Student: The target is an Initiator Rep protein domain-containing protein from Enterococcus, possibly just one domain of it, and the binder is a nanobody.

Target sequence: MTHSQSKQFGTNQILLKQEGKELLNELNLRISDSTGIHKKSYEKIYLEVRLMTDTIENSNQKKGRISYHIFIVDQWDFSDELGIRLLNFKEQYLNLKK

Starting design: QVQLVESGGALVQPGGSLRLSCAASGFTSRIYLMRWYRQAPGKEREWVAGILNVGDITKYEDSVKGRFTISRDDARNTVYLQMNSLKPEDTAVYYCAKLVVIPGGTTRHYWGQGTQVTVSS

Here is the predicted structure of the unmutated complex.
């Protein structure tokens, strides 16, 4: 992280935690509205987002395996904005752990 | 601050080809989705094609698959839509759009002004 980026992210943990909660809410709605393979995909993403969201403030906690970005790059509908939000959330989370 | 400028729209005969360009300036993002939309008279704007810079993944609306190709040139900060085998139903104003995520997860959409494509004999 560059010096200028650290200044820009002064409250980044709070904002990222808030986005994590928003993503979990949206994923819950998707899970309730879906069946079969789509439901299972959302459930897997939900667990990974929850793991990241729950560990944002803990700089020393070992993170679990996060793999949903592979699915999104390969499978996601580009008209669906949730995909790019999920990719960005993972990127921002990993930047906090650097 | 972000500006998108489309170009390349023209009048063309059925079966013809055009290449649309969308030049971007201003805000840069590590992750972005560039999309082409079109809007025919009296119809709603519809998605045509998209390119995600992560993995260089392209996707197309069914009616244009095999005829249209989206590509990007990061050195020129430009996205292209190559349109082949044009049909009268492709007549529309074509818009490019950029989708980015700002800190805190909010998405921002930036739109160009549109470029007119007319397919008529």
């Amino acid at each position: 992280m560059t010096h200028s980026q650290s200044k820009q992210f002064g409250t980044n943990q709070i904002l990222l935690k808030q986005e994590g909660k928003e993503l979990l809410n949206e994923l819950n709605l998707r899970i309730s509205d879906s069946t079969g393979i789509h439901k299972k995909s959302y459930e897997k993403i939900y667990l990974e987002v929850r793991l990241m969201t729950d560990t944002i403030e803990n700089s020393n906690q070992k993170k679990g395996r996060i793999s949903y970005h592979i699915f999104i790059v390969d499978q996601w509908d580009f008209s669906d904005e949730l995909g790019i939000r999920l990719l960005n959330f993972k990127e921002q989370y990993l930047n906090l752990k650097k | 601050q972000v500006q998108l400028v489309e170009s390349g729209g023209a009048l063309v005969q059925p079966g013809g080809s055009l290449r649309l360009s969308c030049a971007a300036s201003g805000f840069t993002s590590r992750i972005y989705l560039m999309r082409w939309y079109r809007q025919a008279p009296g119809k709603e704007r519809e998605w045509v094609a998209g390119i995600l810079n992560v993995g260089d993944i392209t996707k197309y609306e069914d009616s244009v698959k095999g005829r249209f190709t989206i590509s990007r040139d990061d050195a020129r900060n430009t996205v292209y839509l190559q349109m082949n085998s044009l049909k009268p139903e492709d007549t529309a104003v074509y818009y490019c759009a950029k989708l980015v995520v700002i800190p805190g997860g909010t998405t921002r959409h930036y739109w160009g002004q549109g470029t007119q494509v007319t397919v008529s004999s």

How does this nanobody sit on the target?

Tutor: It has no reliable placement, so we cannot yet say what touches what. All the structures and outcomes here come from comparing computed models of the interface, not from measurements. Numbering runs sequentially along each chain and follows no antibody scheme.

Student: The first round is G105→E, in the binder's CDR3 loop. What happens?

Tutor: It is predicted to impair binding. Glutamate adds charge and restricts a flexible backbone, but the placement remains uncertain, so neither can be singled out. The start stays the working design.

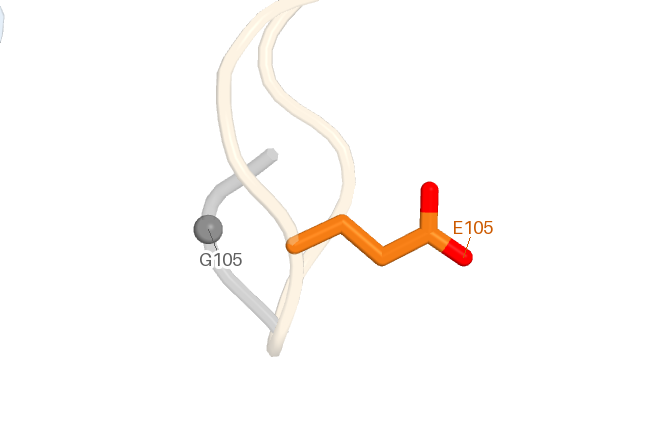
G105→E, with the old binder laid onto the new pose: old side chains are gray, new ones orange and target residues blue, though none is near enough to draw here. These views use one predicted model apiece and draw its polar contacts as dashes; the text counts only contacts that most of the models share.

Student: What about L52→F, in CDR2?

Tutor: Predicted affinity is lower, so leucine stays. The rigid ring may be harder to accommodate, though neither version has dependable contacts to check.

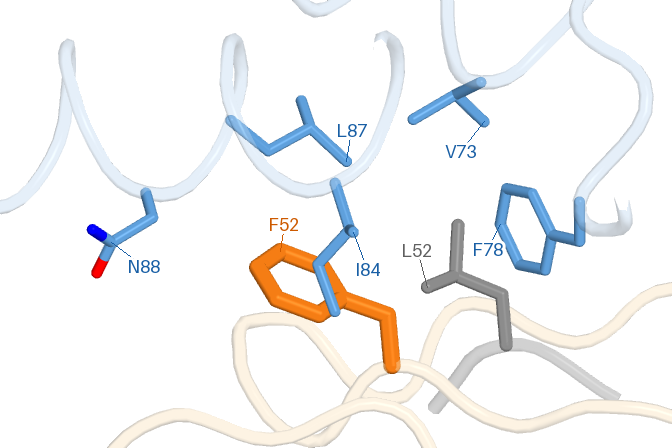
L52→F with target V73, F78, I84, L87 and N88.

Student: And L33→N, in CDR1?

Tutor: It underperforms the start in silico and is dropped. The pose is still unsettled, so it is only a guess that a polar amide substitutes poorly for leucine's hydrophobic surface.

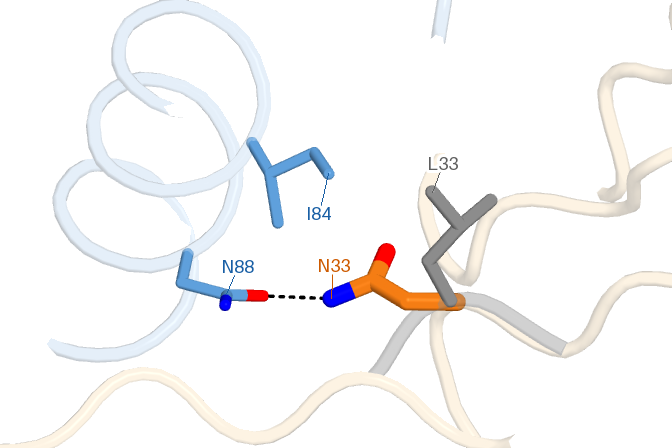
L33→N with target I84 and N88, the old binder laid onto the new pose.

Student: What does P103→G do in CDR3?

Tutor: Predicted binding is about the same, and proline is retained. Glycine should loosen the loop, but no clear binding mode emerges.

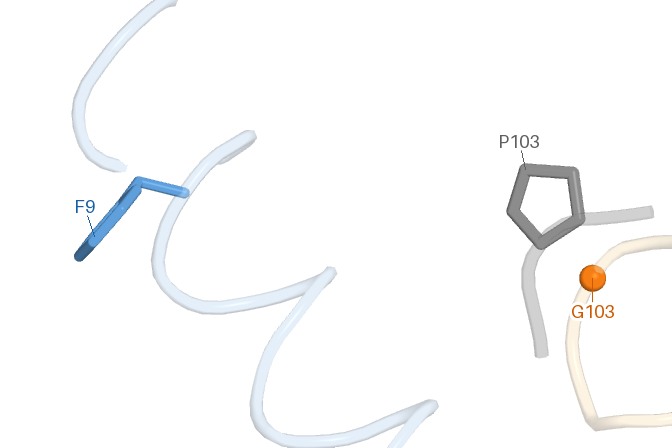
P103→G with target F9.

Student: How about V101→L, in the same loop?

Tutor: That is a predicted loss, so valine remains. Leucine is longer and branches farther from the backbone, which may fit less well, but there are no trustworthy contacts to explain it.

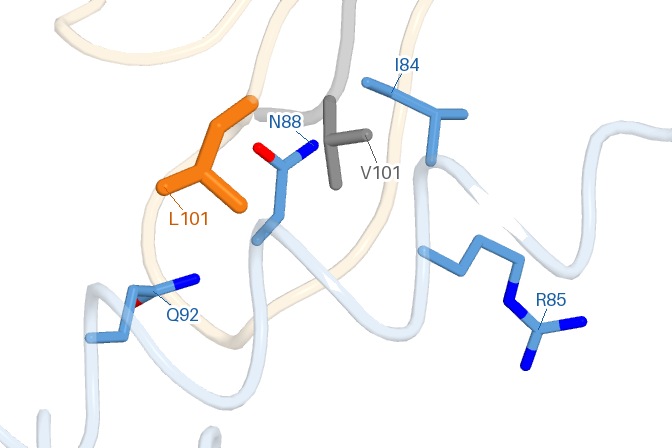
V101→L with target I84, R85, N88 and Q92.

Student: V54→I adds one carbon in CDR2. Does it matter?

Tutor: Predicted affinity is essentially unchanged, and the placement stays unresolved. Both residues are hydrophobic and beta-branched, which may make them interchangeable here. The working design is still the start.

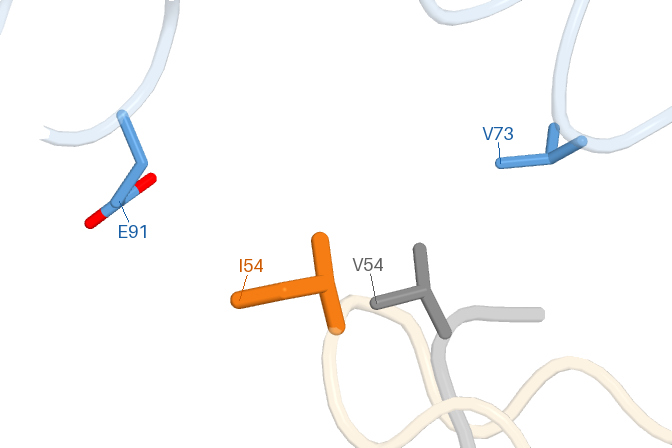
V54→I with target V73 and E91.

Student: I51→L, also in CDR2, swaps one isomer for another. How does it fare?

Tutor: It is predicted to improve binding greatly, and it enters the working design. The nanobody now has a well-defined pose, yet L51 only grazes target F78. So little contact cannot explain the gain; perhaps leucine helps arrange the loop so that its neighbours meet the target.

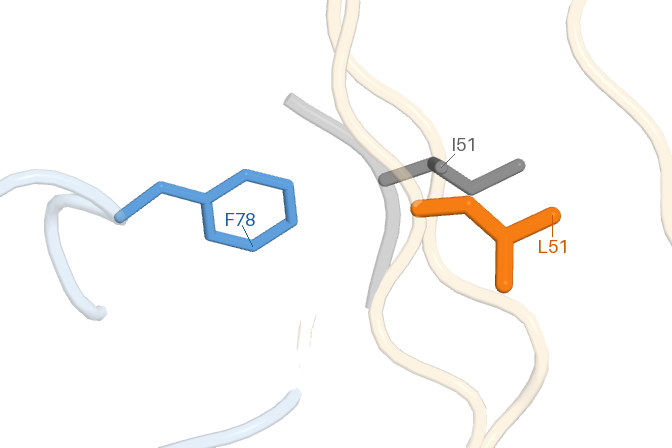
I51→L with target F78.

Student: In that pose, binder V101 rests against target I84 and N88. What does V101→H do?

Tutor: Predicted affinity is far lower, and the defined pose disappears. A larger, more polar ring probably fits badly against this helix. Together with the earlier leucine result, that suggests a preference for compact valine, which stays.

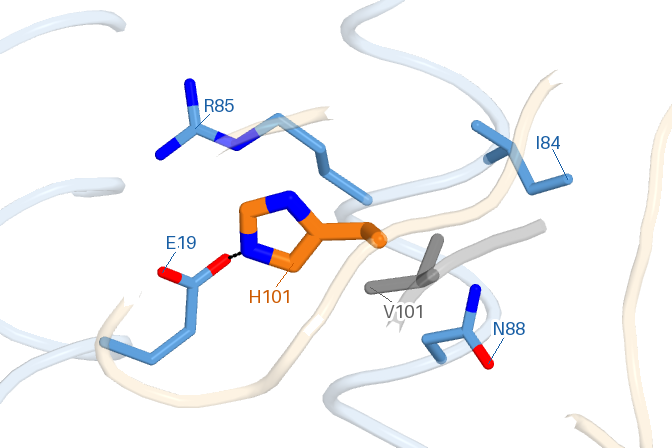
V101→H with target E19, I84, R85 and N88.

Student: Binder V54 touches target V73 and L87. What about V54→D?

Tutor: It is a large predicted loss and is discarded. The placement becomes uncertain again, plausibly because burying a carboxylate against hydrophobic side chains is costly. Isoleucine, tolerated earlier, preserves the nonpolar character.

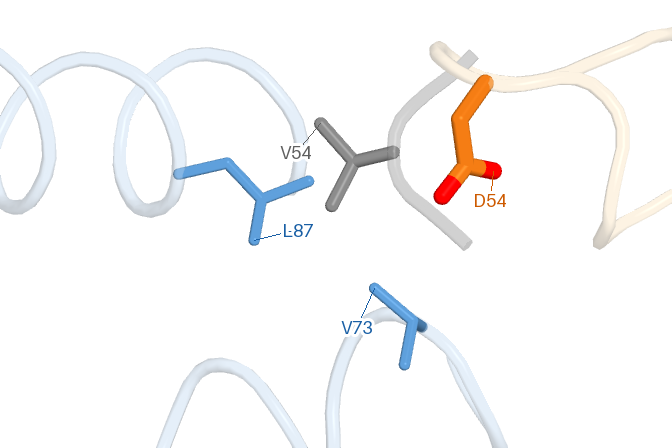
V54→D laid onto the earlier design's pose, with target V73 and L87.

Student: In CDR1, I31 lies against target I84, L87 and E91. How does I31→V compare?

Tutor: It is predicted to boost binding and joins L51 in the working design. Valine keeps those contacts and adds target N88. The shorter side chain may let the loop settle closer to the helix.

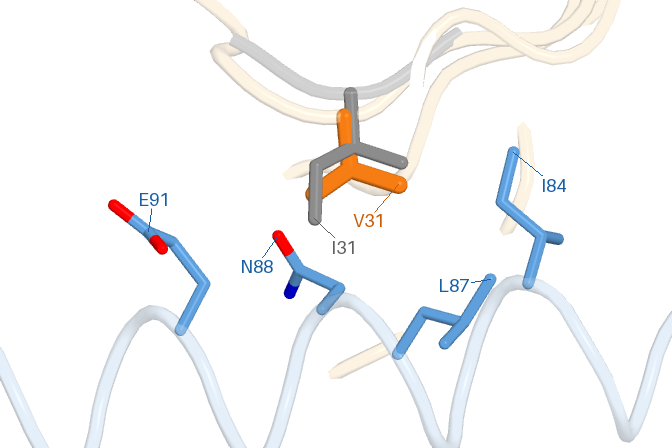
I31→V with target I84, L87, N88 and E91.

Student: Binder L33 leans on target F78. What happens with L33→F?

Tutor: It underperforms the working design in silico. The ring keeps target F78 and reaches I84, while binder R35 gains a hydrogen bond to the F78 backbone, so the contacts alone don't explain the loss. Since asparagine also fares worse, leucine may offer a suitable balance of size and hydrophobicity, and it stays.

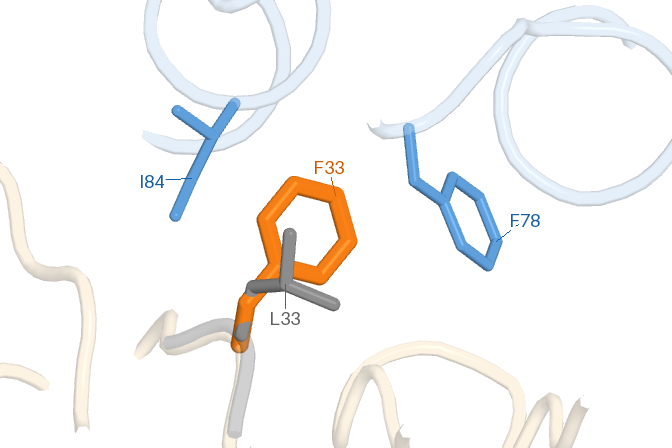
L33→F with target F78 and I84.

Student: In CDR2, I57 contacts target V73 and F78. What does the I57→F round show?

Tutor: The mutation is predicted to diminish binding and is set aside. Phenylalanine keeps both contacts and adds target D74. Binder L52 now meets target V73, but binder V54 loses target L87. The extra bulk may shift the loop into a poorer fit.

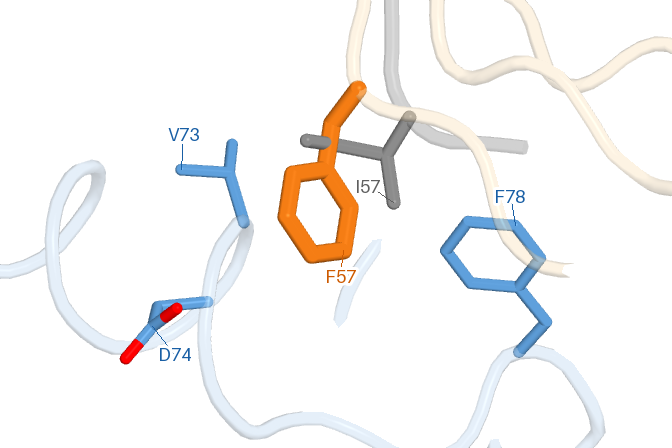
I57→F with target V73, D74 and F78.

Student: Binder L52 sits against target F78 and L87. And L52→I?

Tutor: Predicted affinity is lower, so leucine remains. Isoleucine holds both partners, but binder V31 loses target L87, and binder V54 loses target V73 and L87. Branching nearer the backbone may displace these neighbours. With phenylalanine also disfavored, shape seems to matter beyond hydrophobicity.

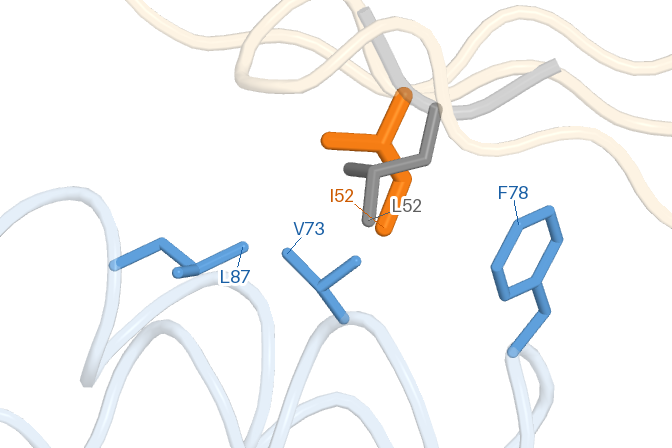
L52→I with target V73, F78 and L87.

Student: Back at binder I57, beside target V73 and F78, what does I57→P do?

Tutor: It brings a predicted gain and is carried forward with V31 and L51. Proline touches the same target residues, so no new partner accounts for it. Its compact ring may steady the loop without the bulk of phenylalanine.

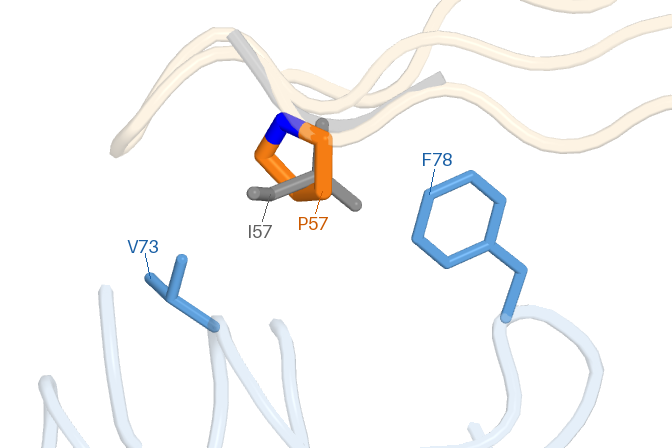
I57→P with target V73 and F78.

Student: Binder R35, in CDR1, just brushes target F78. How about R35→S?

Tutor: Predicted binding hardly changes, and the working design keeps arginine. Serine makes no consistent target contact, and binder H109 loses its hydrogen bond to target E81. Apparently neither the arginine nor that bond is essential.

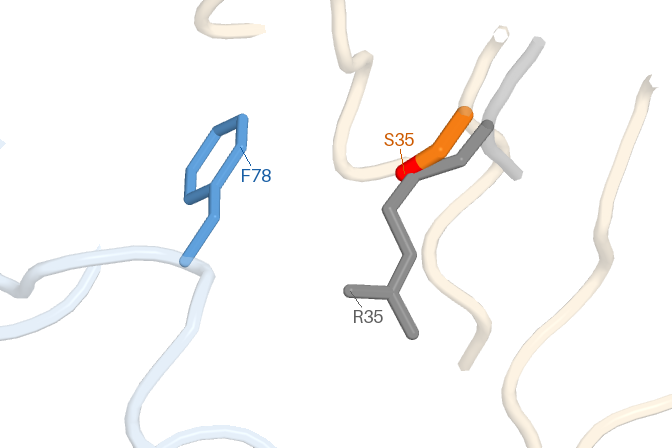
R35→S with target F78.

Student: In CDR3, L99 nestles against target E81 and I84. What follows from L99→F?

Tutor: It is predicted to impair binding severely and is not kept. Phenylalanine retains target E81 but loses I84, while the backbone of binder G105 gains a hydrogen bond to target R85. The ring probably cannot reproduce leucine's fit against the helix, and the new bond does not appear to compensate.

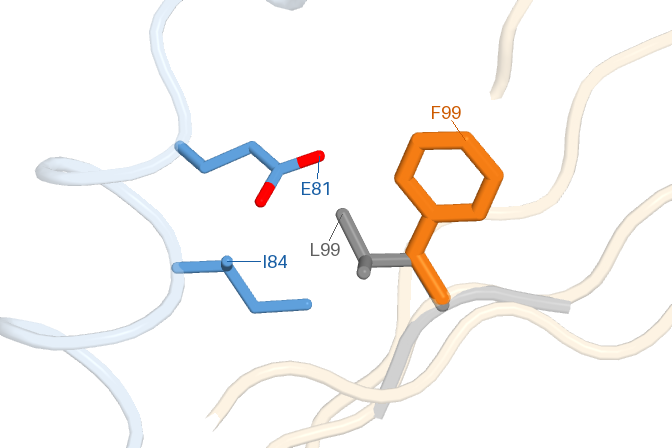
L99→F with target E81 and I84.

Student: Which design comes out best overall?

Tutor: The one carrying I31→V/I51→L/I57→P. It far outperforms the start in silico and has a confidently modelled interface, with the largest step coming from I51→L.

Final design: QVQLVESGGALVQPGGSLRLSCAASGFTSRVYLMRWYRQAPGKEREWVAGLLNVGDPTKYEDSVKGRFTISRDDARNTVYLQMNSLKPEDTAVYYCAKLVVIPGGTTRHYWGQGTQVTVSS

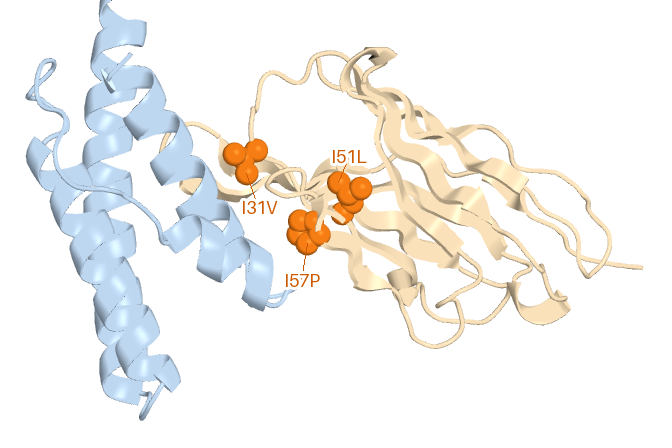
The final complex, with the target pale blue, the binder pale orange and side chains that differ from the start as orange spheres.

Student: So what does this target want from a binder?

Tutor: The predictions favor small to medium aliphatic side chains covering a hydrophobic patch, formed by the target's loop residue F78 and helical V73, I84 and L87. Binder L33, L52 and P57 gather around target F78, while binder V54 spans target V73 and L87. Binder V31, L99 and V101 all meet target I84, with both valines also reaching N88. Leucine is favored at binder position 51, probably for an indirect role in shaping CDR2.

Polar contacts border that patch in the model. Binder R30 forms a salt bridge with target E91, binder K59 hydrogen-bonds to the backbone of target W76, and binder T107 and H109 hydrogen-bond to target E81. None of these binder residues is mutated here, so their individual worth is less certain.

The predictions disfavor aromatic bulk at binder positions 33, 52, 57, 99 and 101, a negative charge at 54 and beta-branching at 52. They favor valine at 31 and 101, proline at 57, and leucine at 33, 52 and 99, rewarding a close match in shape over simply touching more of the target.